Nanobody design against a Nonomuraea DUF397 protein

The starting design is a 124-residue nanobody (VHH) modelled against a DUF397 domain-containing protein from Nonomuraea. All structures and binding outcomes here come from computation, and none is measured.

Target sequence: MNLDDAAWRKATASGDNGQCVEVATNLPGIVAVRDSKDPDGPALVFTDEEWAGFLDGDGPGMNVATDLAGMVSLRKSGNPDGPALTFTDGEWVAFWDGVDKHEFDV

Starting binder: QVQLVESVGGLVQPGDSLRLSCAASGPHFSILSIAWFRQVPGKEREFVSHIKYDGSTNYADSVEGRFTISRDSAKRTVYLQMNTLAPEDTAAYYCAASLTFGKRYTRPSYYQSWGQGTLVTVSS

Folding the sequences together gives this model.
Amino acid sequence: MNLDDAAWRKATASGDNGQCVEVATNLPGIVAVRDSKDPDGPALVFTDEEWAGFLDGDGPGMNVATDLAGMVSLRKSGNPDGPALTFTDGEWVAFWDGVDKHEFDV
Amino acid sequence: QVQLVESVGGLVQPGDSLRLSCAASGPHFSILSIAWFRQVPGKEREFVSHIKYDGSTNYADSVEGRFTISRDSAKRTVYLQMNTLAPEDTAAYYCAASLTFGKRYTRPSYYQSWGQGTLVTVSS
Repeated sequence: MNLDDAAWRKATASGDNGQCVEVATNLPGIVAVRDSKDPDGPALVFTDEEWAGFLDGDGPGMNVATDLAGMVSLRKSGNPDGPALTFTDGEWVAFWDGVDKHEFDV
Repeated sequence: QVQLVESVGGLVQPGDSLRLSCAASGPHFSILSIAWFRQVPGKEREFVSHIKYDGSTNYADSVEGRFTISRDSAKRTVYLQMNTLAPEDTAAYYCAASLTFGKRYTRPSYYQSWGQGTLVTVSS
């Protein structure tokens, strides 16, 4: 998947500083998610349907868990050996504040 | 790796009150959404109440006005205060936790972690 044209955005609650969940919704038919701390690292790519389900809290395409360091871990369901993104509690809460404000709807 | 343990339930009379607790261990307590569900044998689990990390609450219509969910961050515990209990409230009560947030909090699939359940019996 070519993400060169992705327009990465973060929730307004994340402010100007720090580490955050970044989301691109500008590419047709997909939503991409990355860790702003690792812009050259992996991105998770979801269909619009998978993304809408995830934002409703009914997302079979995503797996949310706790990693060994106590961070929030996000990866695609059905790809347990695939890349995972990791976030602090603060980063995760800021992202969901943005979801509540409909900042990442497709 | 969040673990949830419910308090012991009980046998009570109609009109009585009972308070259940759900103690959480592991990371993320401050950002968990926690809910109570209940189940009568032979039926699906039914949503009772939900408290989001920011303190906002939601209730099933059948319990609104009688039940109150609350959170004590220092004790890492969520409570369900059940007032004016009636025989139809007899069920196994489960607490559940989720790191995801959204509109579908009444669905069991929304939650990644579950307690073992505790029985509440309201005699006739």

Numbering runs sequentially along each chain, not by an antibody scheme. In the binder's CDR1, Pro27, His28 and Ile31 cover a target patch around Thr66 and Asp89. In CDR2, Lys52 pairs with target Asp100 and Tyr53 rests on target Val93. CDR3 lays Leu99, Thr100 and Phe101 across the target's hydrophobic Val64, Trp92 and Trp96, then brings Lys103, Arg104, Arg107 and Tyr110 to its acidic stretch from Asp56 to Asp58. Each mutant is built on, and compared with, the best design so far, called the incumbent.

The first mutant combines Tyr53 to Asn with Phe101 to Glu. The tyrosine touches target Val93, and the phenylalanine lies against target Trp92 and Trp96. The predicted outcome is a far looser binder than the start. No reliable pose emerges. Placing a carboxylate against two tryptophans is plausibly costly, though the two mutations cannot be judged separately.

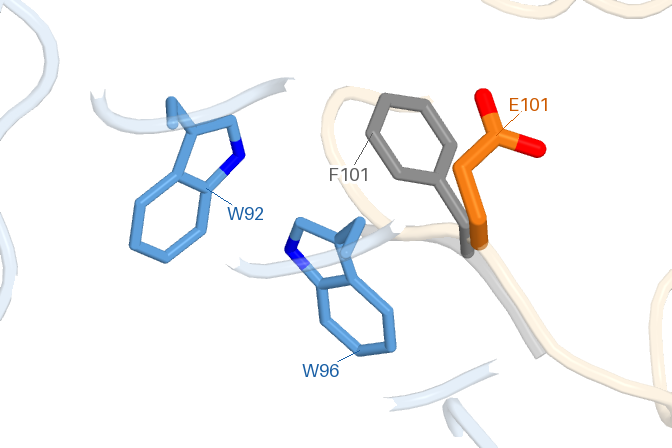
Phe101 to Glu beside target Trp92 and Trp96, with the old side chain gray, the new one orange and target residues blue. Here and below, any dashes link polar atoms that lie close in one sampled model; the discussion ignores those that don't recur across predictions.

The next mutant carries Thr100 to Trp and Phe101 to Leu. Thr100 touches target Val64 and Trp96, next to Phe101 on the two tryptophans. Computed affinity increases, and this becomes the incumbent. Trp100 keeps the threonine's partners, reaches target Phe54, Gly57 and Met62, and hydrogen bonds to the Gly57 backbone. Leu101 settles on target Val93 and Trp96. The indole's broader coverage is a plausible source of the gain, but either mutation may contribute.

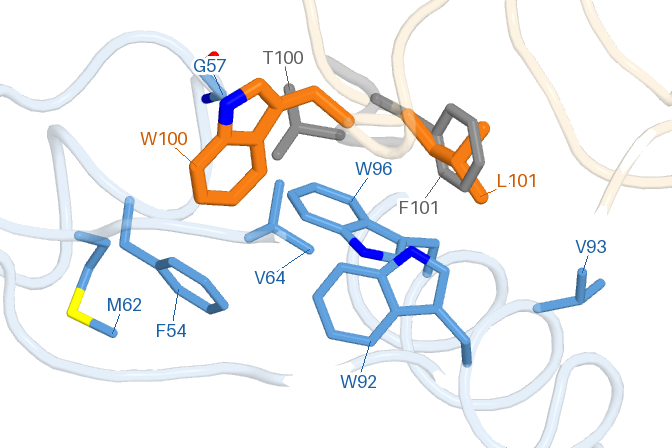
Thr100 to Trp and Phe101 to Leu among target Phe54, Gly57, Met62, Val64, Val93 and Trp96.

Tyr110 to Gly removes a CDR3 ring that rests on target Gly57. After this mutation, the binder is expected to bind about as before, and the incumbent stays. Gly110 makes no lasting contact and binder Arg104 loses its salt bridge to target Asp56, while Trp100 gains a hydrogen bond to the target's Phe54 backbone. The ring seems dispensable, perhaps because these shifts offset one another.

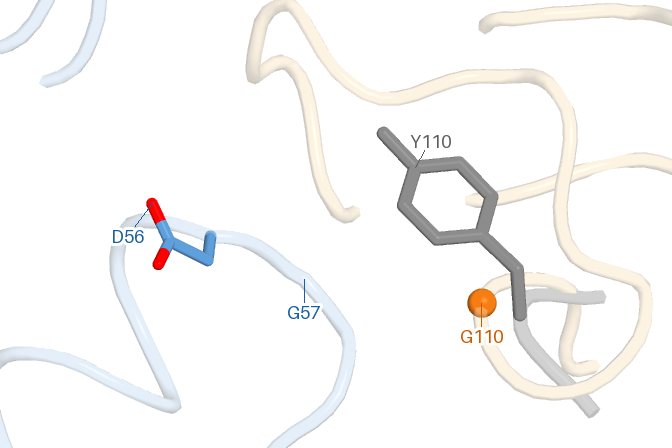
Tyr110 to Gly near target Asp56 and Gly57.

In CDR1, His28 to Gln comes with Ile31 to His. His28 hydrogen bonds to target Thr66, Asp89 and the Gly70 backbone while touching Met71 and Val72; Ile31 lies on target Asp89 and Val93. The prediction is a binder far looser than the incumbent. Gln28 retains the bonds to Asp89 and Gly70 but loses the Thr66 bond and the contact with Met71 and Val72. His31 adds a hydrogen bond to Asp89. A poorer fit at 28, a polar ring beside Val93, or both could be responsible.

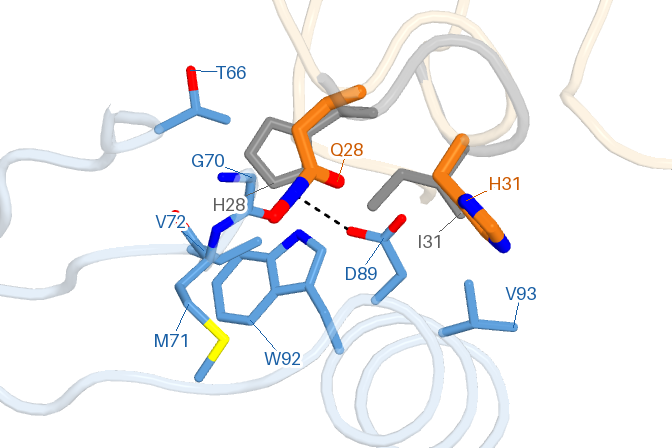
His28 to Gln and Ile31 to His with target Thr66, Gly70, Met71, Val72, Asp89 and Val93.

Another mutant pairs Leu99 to Arg with Gln112 to Met, both in CDR3. Leu99 sits against target Val64, Ala65 and Val72, with its backbone hydrogen bonded to target Trp92; Gln112 only grazes Val64. Modelled affinity drops sharply. The complex cannot be placed with confidence. A charge in leucine's nonpolar site is the likelier cause, although the methionine is not tested alone.

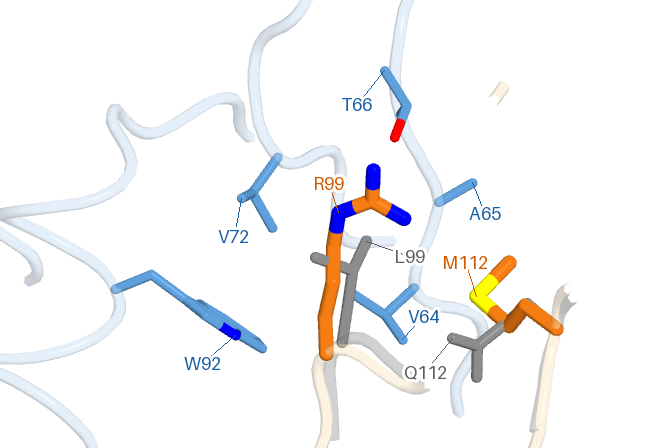
Leu99 to Arg and Gln112 to Met, laid onto the earlier design's pose, near target Val64, Ala65, Val72 and Trp92.

His28 to Arg and Leu101 to Ser change two loops at once. His28 bridges target Thr66 and Asp89, and Leu101 covers target Val93 and Trp96. With both mutations, the binder is predicted to bind far more loosely. There is no dependable pose to inspect. Arginine could in principle pair with Asp89 but may be too long for the site, and serine offers little to a hydrophobic surface.

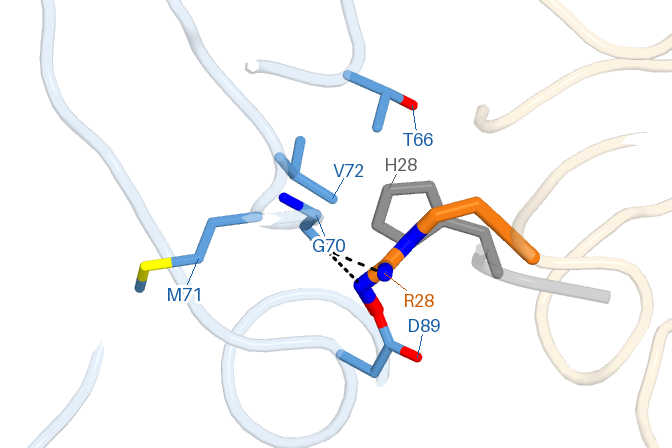
His28 to Arg with target Thr66, Gly70, Met71, Val72 and Asp89.

Gly102 to Arg adds a side chain where CDR3 only brushes target Leu55, Asp56 and Trp96. The computed result is a looser binder than the incumbent. Arg102 contacts Asp56 and Trp96, hydrogen bonds to the Leu55 backbone and forms a salt bridge with target Asp100. However, binder Lys52 loses its own bridge to Asp100, and Arg104 loses its backbone hydrogen bond with Asp56. The new contacts appear to come at the expense of existing ones.

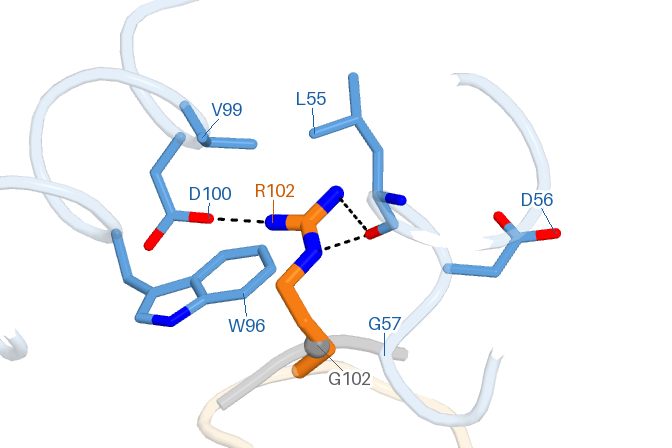
Gly102 to Arg among target Leu55, Asp56, Trp96 and Asp100.

Gly102 to Pro puts a rigid ring at the same lightly touching position. Predicted affinity decreases greatly. Pro102 meets target Gly57, and binder Trp100 loses touch with target Met62, changes that seem small for such a loss. Taken with the arginine result, this suggests that the loop needs glycine's small size or backbone freedom.

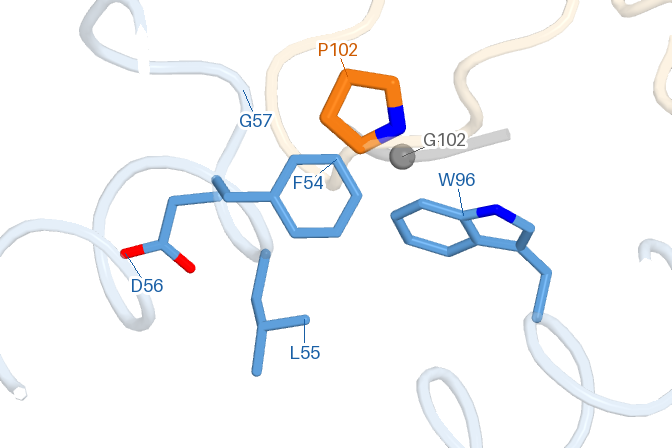
Gly102 to Pro near target Leu55, Asp56, Gly57 and Trp96.

Trp100 to Pro replaces the indole that spans target Phe54, Gly57, Met62, Val64 and Trp96. After this mutation, the binder is expected to bind more loosely. Pro100 contacts target Trp92 and Trp96 and hydrogen bonds to them through its backbone, but no longer reaches Phe54 or Gly57. Binder Leu99 also loses its backbone bond to Trp92. This supports the idea that a large side chain at 100 supplies useful coverage.

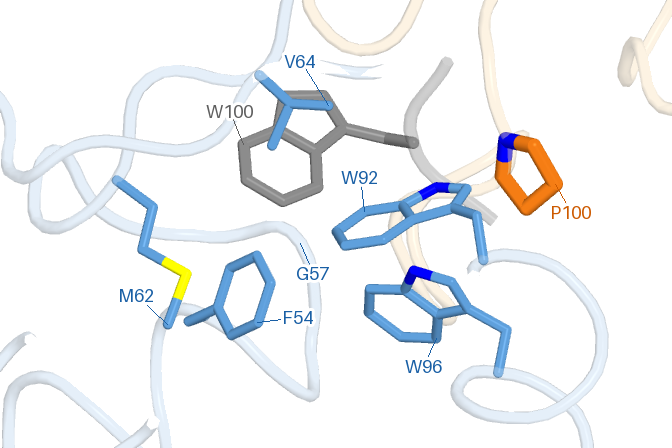
Trp100 to Pro with target Phe54, Gly57, Met62, Val64, Trp92 and Trp96.

Tyr53 to Phe is combined with Arg107 to Ser. Tyr53 leans on target Val93, and Arg107 forms a salt bridge with target Asp58. The prediction puts this binder on par with the incumbent, which is retained. Phe53 still meets Val93, so the hydroxyl seems unnecessary. Ser107 hardly reaches Asp58, but binder Arg104 picks up that salt bridge, which may compensate.

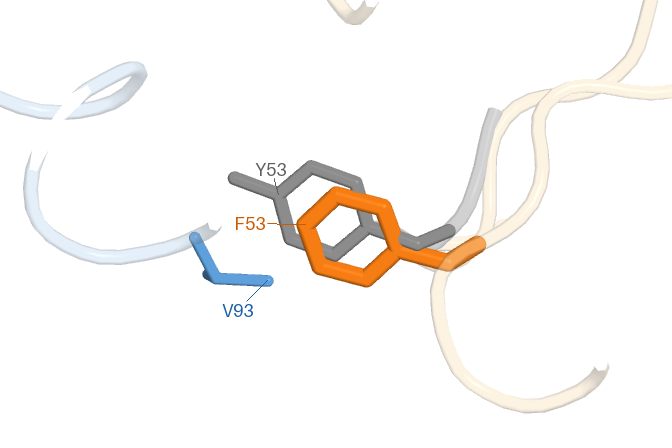
Tyr53 to Phe beside target Val93.

Pro27 to Phe enlarges a CDR1 residue that touches target Thr66. Computed affinity is maintained, and the mutation is not carried forward. Phe27 contacts both Thr66 and target Gly70. Proline also reaches Gly70 in the starting design, so the larger ring probably adds little.

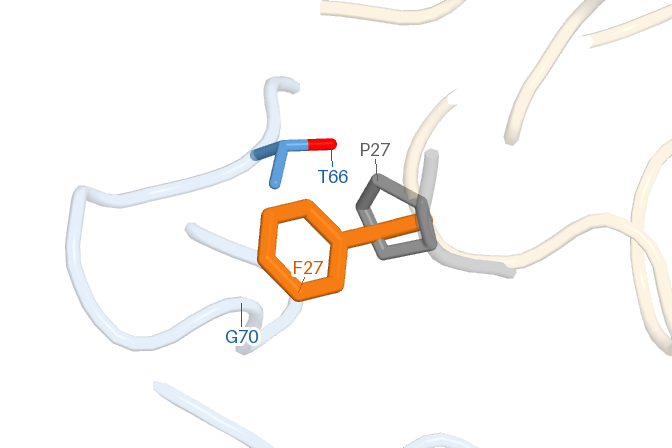
Pro27 to Phe beside target Thr66 and Gly70.

His28 to Ser is tried with Leu99 to Pro. His28 links target Thr66, Gly70 and Asp89, while Leu99 contacts target Val64, Ala65 and Val72. After these mutations, modelled binding is far looser. Ser28 keeps its hydrogen bond to Gly70 but not those to Thr66 and Asp89, although binder Ser30 now bonds to Asp89. Pro99 retains Val64 and the backbone bond to target Trp92 but leaves Ala65 and Val72. Both sites look underfilled, and either could drive the loss.

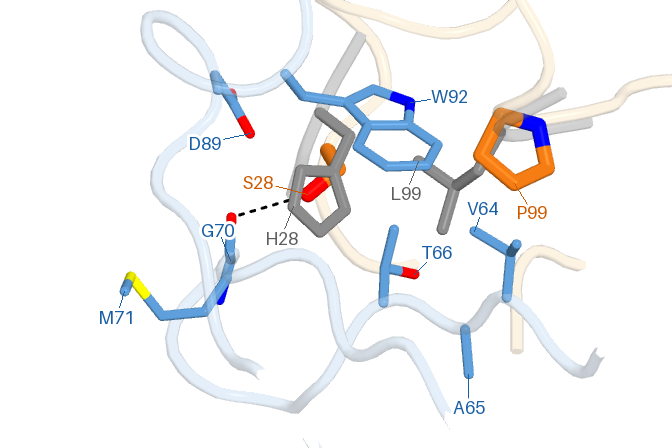
His28 to Ser and Leu99 to Pro with target Val64, Ala65, Thr66, Gly70, Asp89 and Trp92.

Leu101 to Gly deletes the side chain lying on target Val93 and Trp96. The predicted outcome is a looser binder than the incumbent. Gly101 only skims target Trp96 and Asp100, and contacts elsewhere are unchanged. This is fairly direct evidence that hydrophobic bulk at 101 helps.

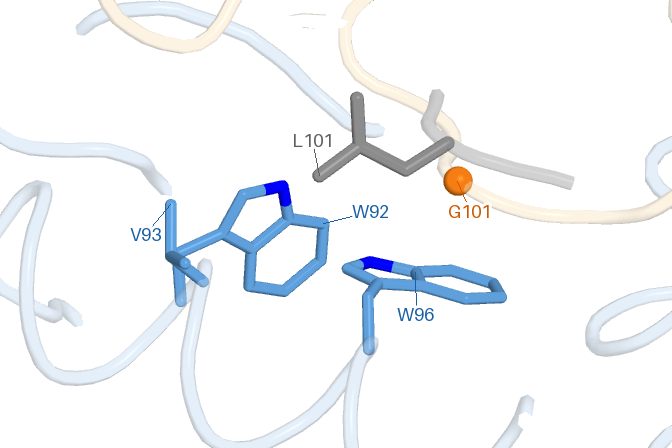
Leu101 to Gly near target Trp92, Val93 and Trp96.

Tyr110 to Leu exchanges the ring on target Gly57 for a branched aliphatic group. Modelled affinity increases, and this mutant becomes the incumbent, keeping Trp100 and Leu101. Leu110 still touches Gly57. Binder Trp100 gains contact with target Asp56 and a hydrogen bond to the Phe54 backbone, while leaving Met62 and Val64. That bond also appears with Gly110, which brings no gain, so it cannot be the whole explanation. Leucine may permit the shift while still covering Gly57.

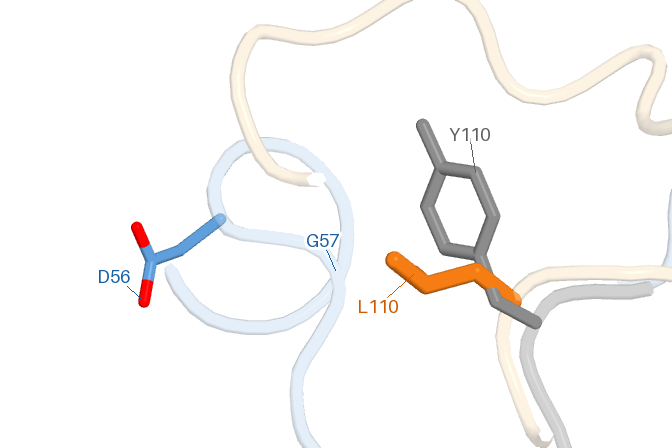
Tyr110 to Leu near target Asp56 and Gly57.

Leu99 to His is paired with Arg107 to His. Leu99 now touches target Val64 and Ala65, and Arg107 bridges to target Asp58 while hydrogen bonding to the Asp56 and Gly57 backbones. With these mutations, the binder is expected to bind far more loosely. No trustworthy pose results. Since serine at 107 was tolerated in an earlier pair, suspicion falls more on the polar ring at 99, though the background differs.

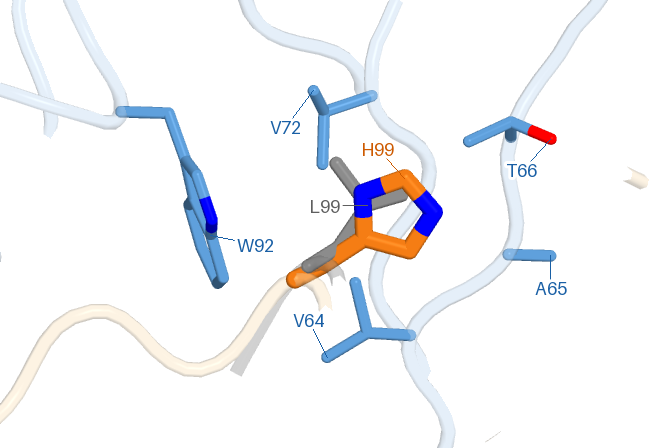
Leu99 to His with target Val64, Ala65, Val72 and Trp92.

Trp100 to Pro returns, this time with Arg104 to His. Trp100 lies across target Phe54, Asp56, Gly57 and Trp96, and Arg104 forms a salt bridge with Asp56. The computed result is a binder far looser than the incumbent. Its placement is too uncertain to read contacts. Proline at 100 is unfavorable on its own in the earlier background, and removing a positive charge beside Asp56 may add to the cost.

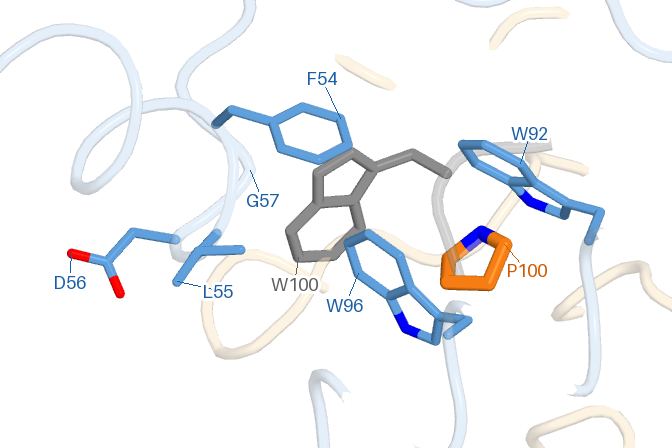
Trp100 to Pro among target Phe54, Asp56, Gly57, Trp92 and Trp96.

Leu99 to Trp is a single mutation at the residue against target Val64 and Ala65. Predicted affinity falls steeply. The modelling finds no convincing pose. Because tryptophan is also largely hydrophobic, the likely problem is its size or shape in a site that accommodates leucine.

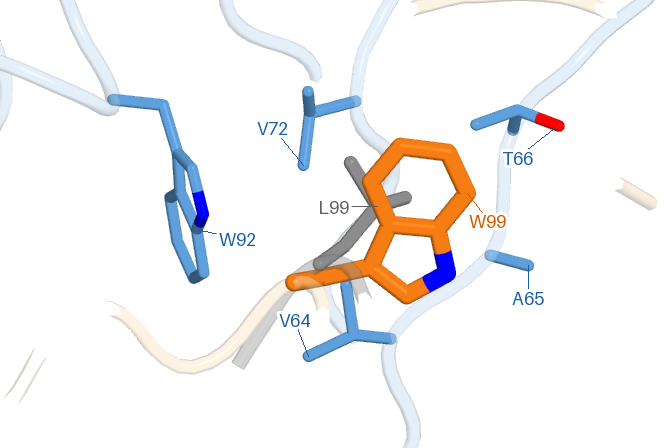
Leu99 to Trp with target Val64, Ala65, Val72 and Trp92.

Leu99 to Phe comes with Leu110 to Tyr, which restores the starting residue there. Leu99 touches target Val64 and Ala65, and Leu110 touches target Gly57. After both mutations, modelled binding is looser. Phe99 keeps leucine's partners and extends to target Val72 and Trp92, while Tyr110 meets Gly57 and Asp58. Binder Trp100 loses its bond to the target's Phe54 backbone. Undoing the gain at 110 could explain the decline by itself, so phenylalanine at 99 may be tolerated, with no evident benefit.

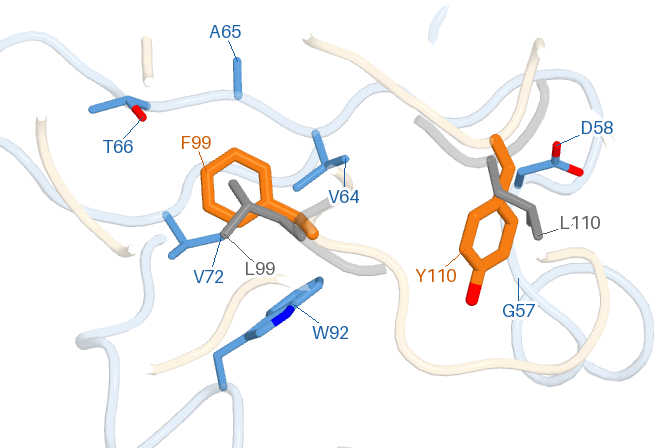
Leu99 to Phe and Leu110 to Tyr with target Gly57, Asp58, Val64, Ala65, Val72 and Trp92.

His28 to Asn replaces the ring that hydrogen bonds to target Thr66 and Asp89 and touches Met71 and Val72. The prediction is a binder on par with the incumbent, so histidine stays. Asn28 gives up the ring's packing but keeps both hydrogen bonds and adds one to the target's Gly70 backbone. Bridging Thr66 and Asp89 therefore seems to matter more than the ring. Neither glutamine nor serine keeps both bonds, though each comes with a second mutation.

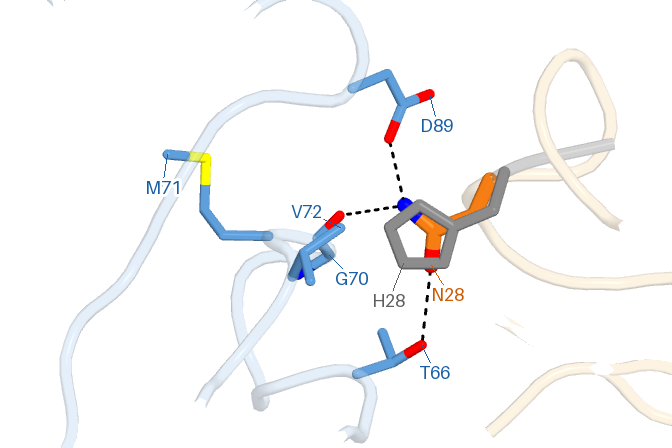
His28 to Asn with target Thr66, Gly70, Met71, Val72 and Asp89.

The best design overall carries Thr100 to Trp, Phe101 to Leu and Tyr110 to Leu, all in CDR3. It is predicted to bind far more tightly than the start, with moderate confidence in the modelled interface.

Final binder: QVQLVESVGGLVQPGDSLRLSCAASGPHFSILSIAWFRQVPGKEREFVSHIKYDGSTNYADSVEGRFTISRDSAKRTVYLQMNTLAPEDTAAYYCAASLWLGKRYTRPSLYQSWGQGTLVTVSS

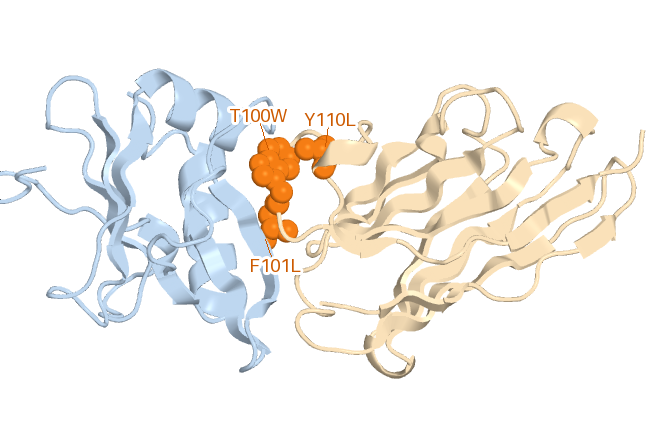
The whole final complex, with the target pale blue, the binder pale orange and side chains that differ from the start as orange spheres.

Against this target, the predictions favor a hydrophobic CDR3 core with side chains of particular sizes. Binder position 99 suits leucine against target Val64 and Ala65, position 100 suits tryptophan reaching from target Trp96 to Phe54 and Gly57, and position 101 needs nonpolar bulk over target Val93 and Trp96. Glycine is preferred at 102, and leucine at 110 does better than tyrosine or glycine.

Around that core, they favor histidine or asparagine at binder position 28 to bridge target Thr66 and Asp89, and probably positive charge facing target Asp56 and Asp58. Binder position 27 tolerates phenylalanine, and Phe53 with Ser107 is tolerated as a pair. The clearest things to avoid are tryptophan at 99, proline at 100, glycine at 101, and arginine or proline at 102. Polar or charged residues at 99 and 101 also look unfavorable, although that evidence comes only from double mutants.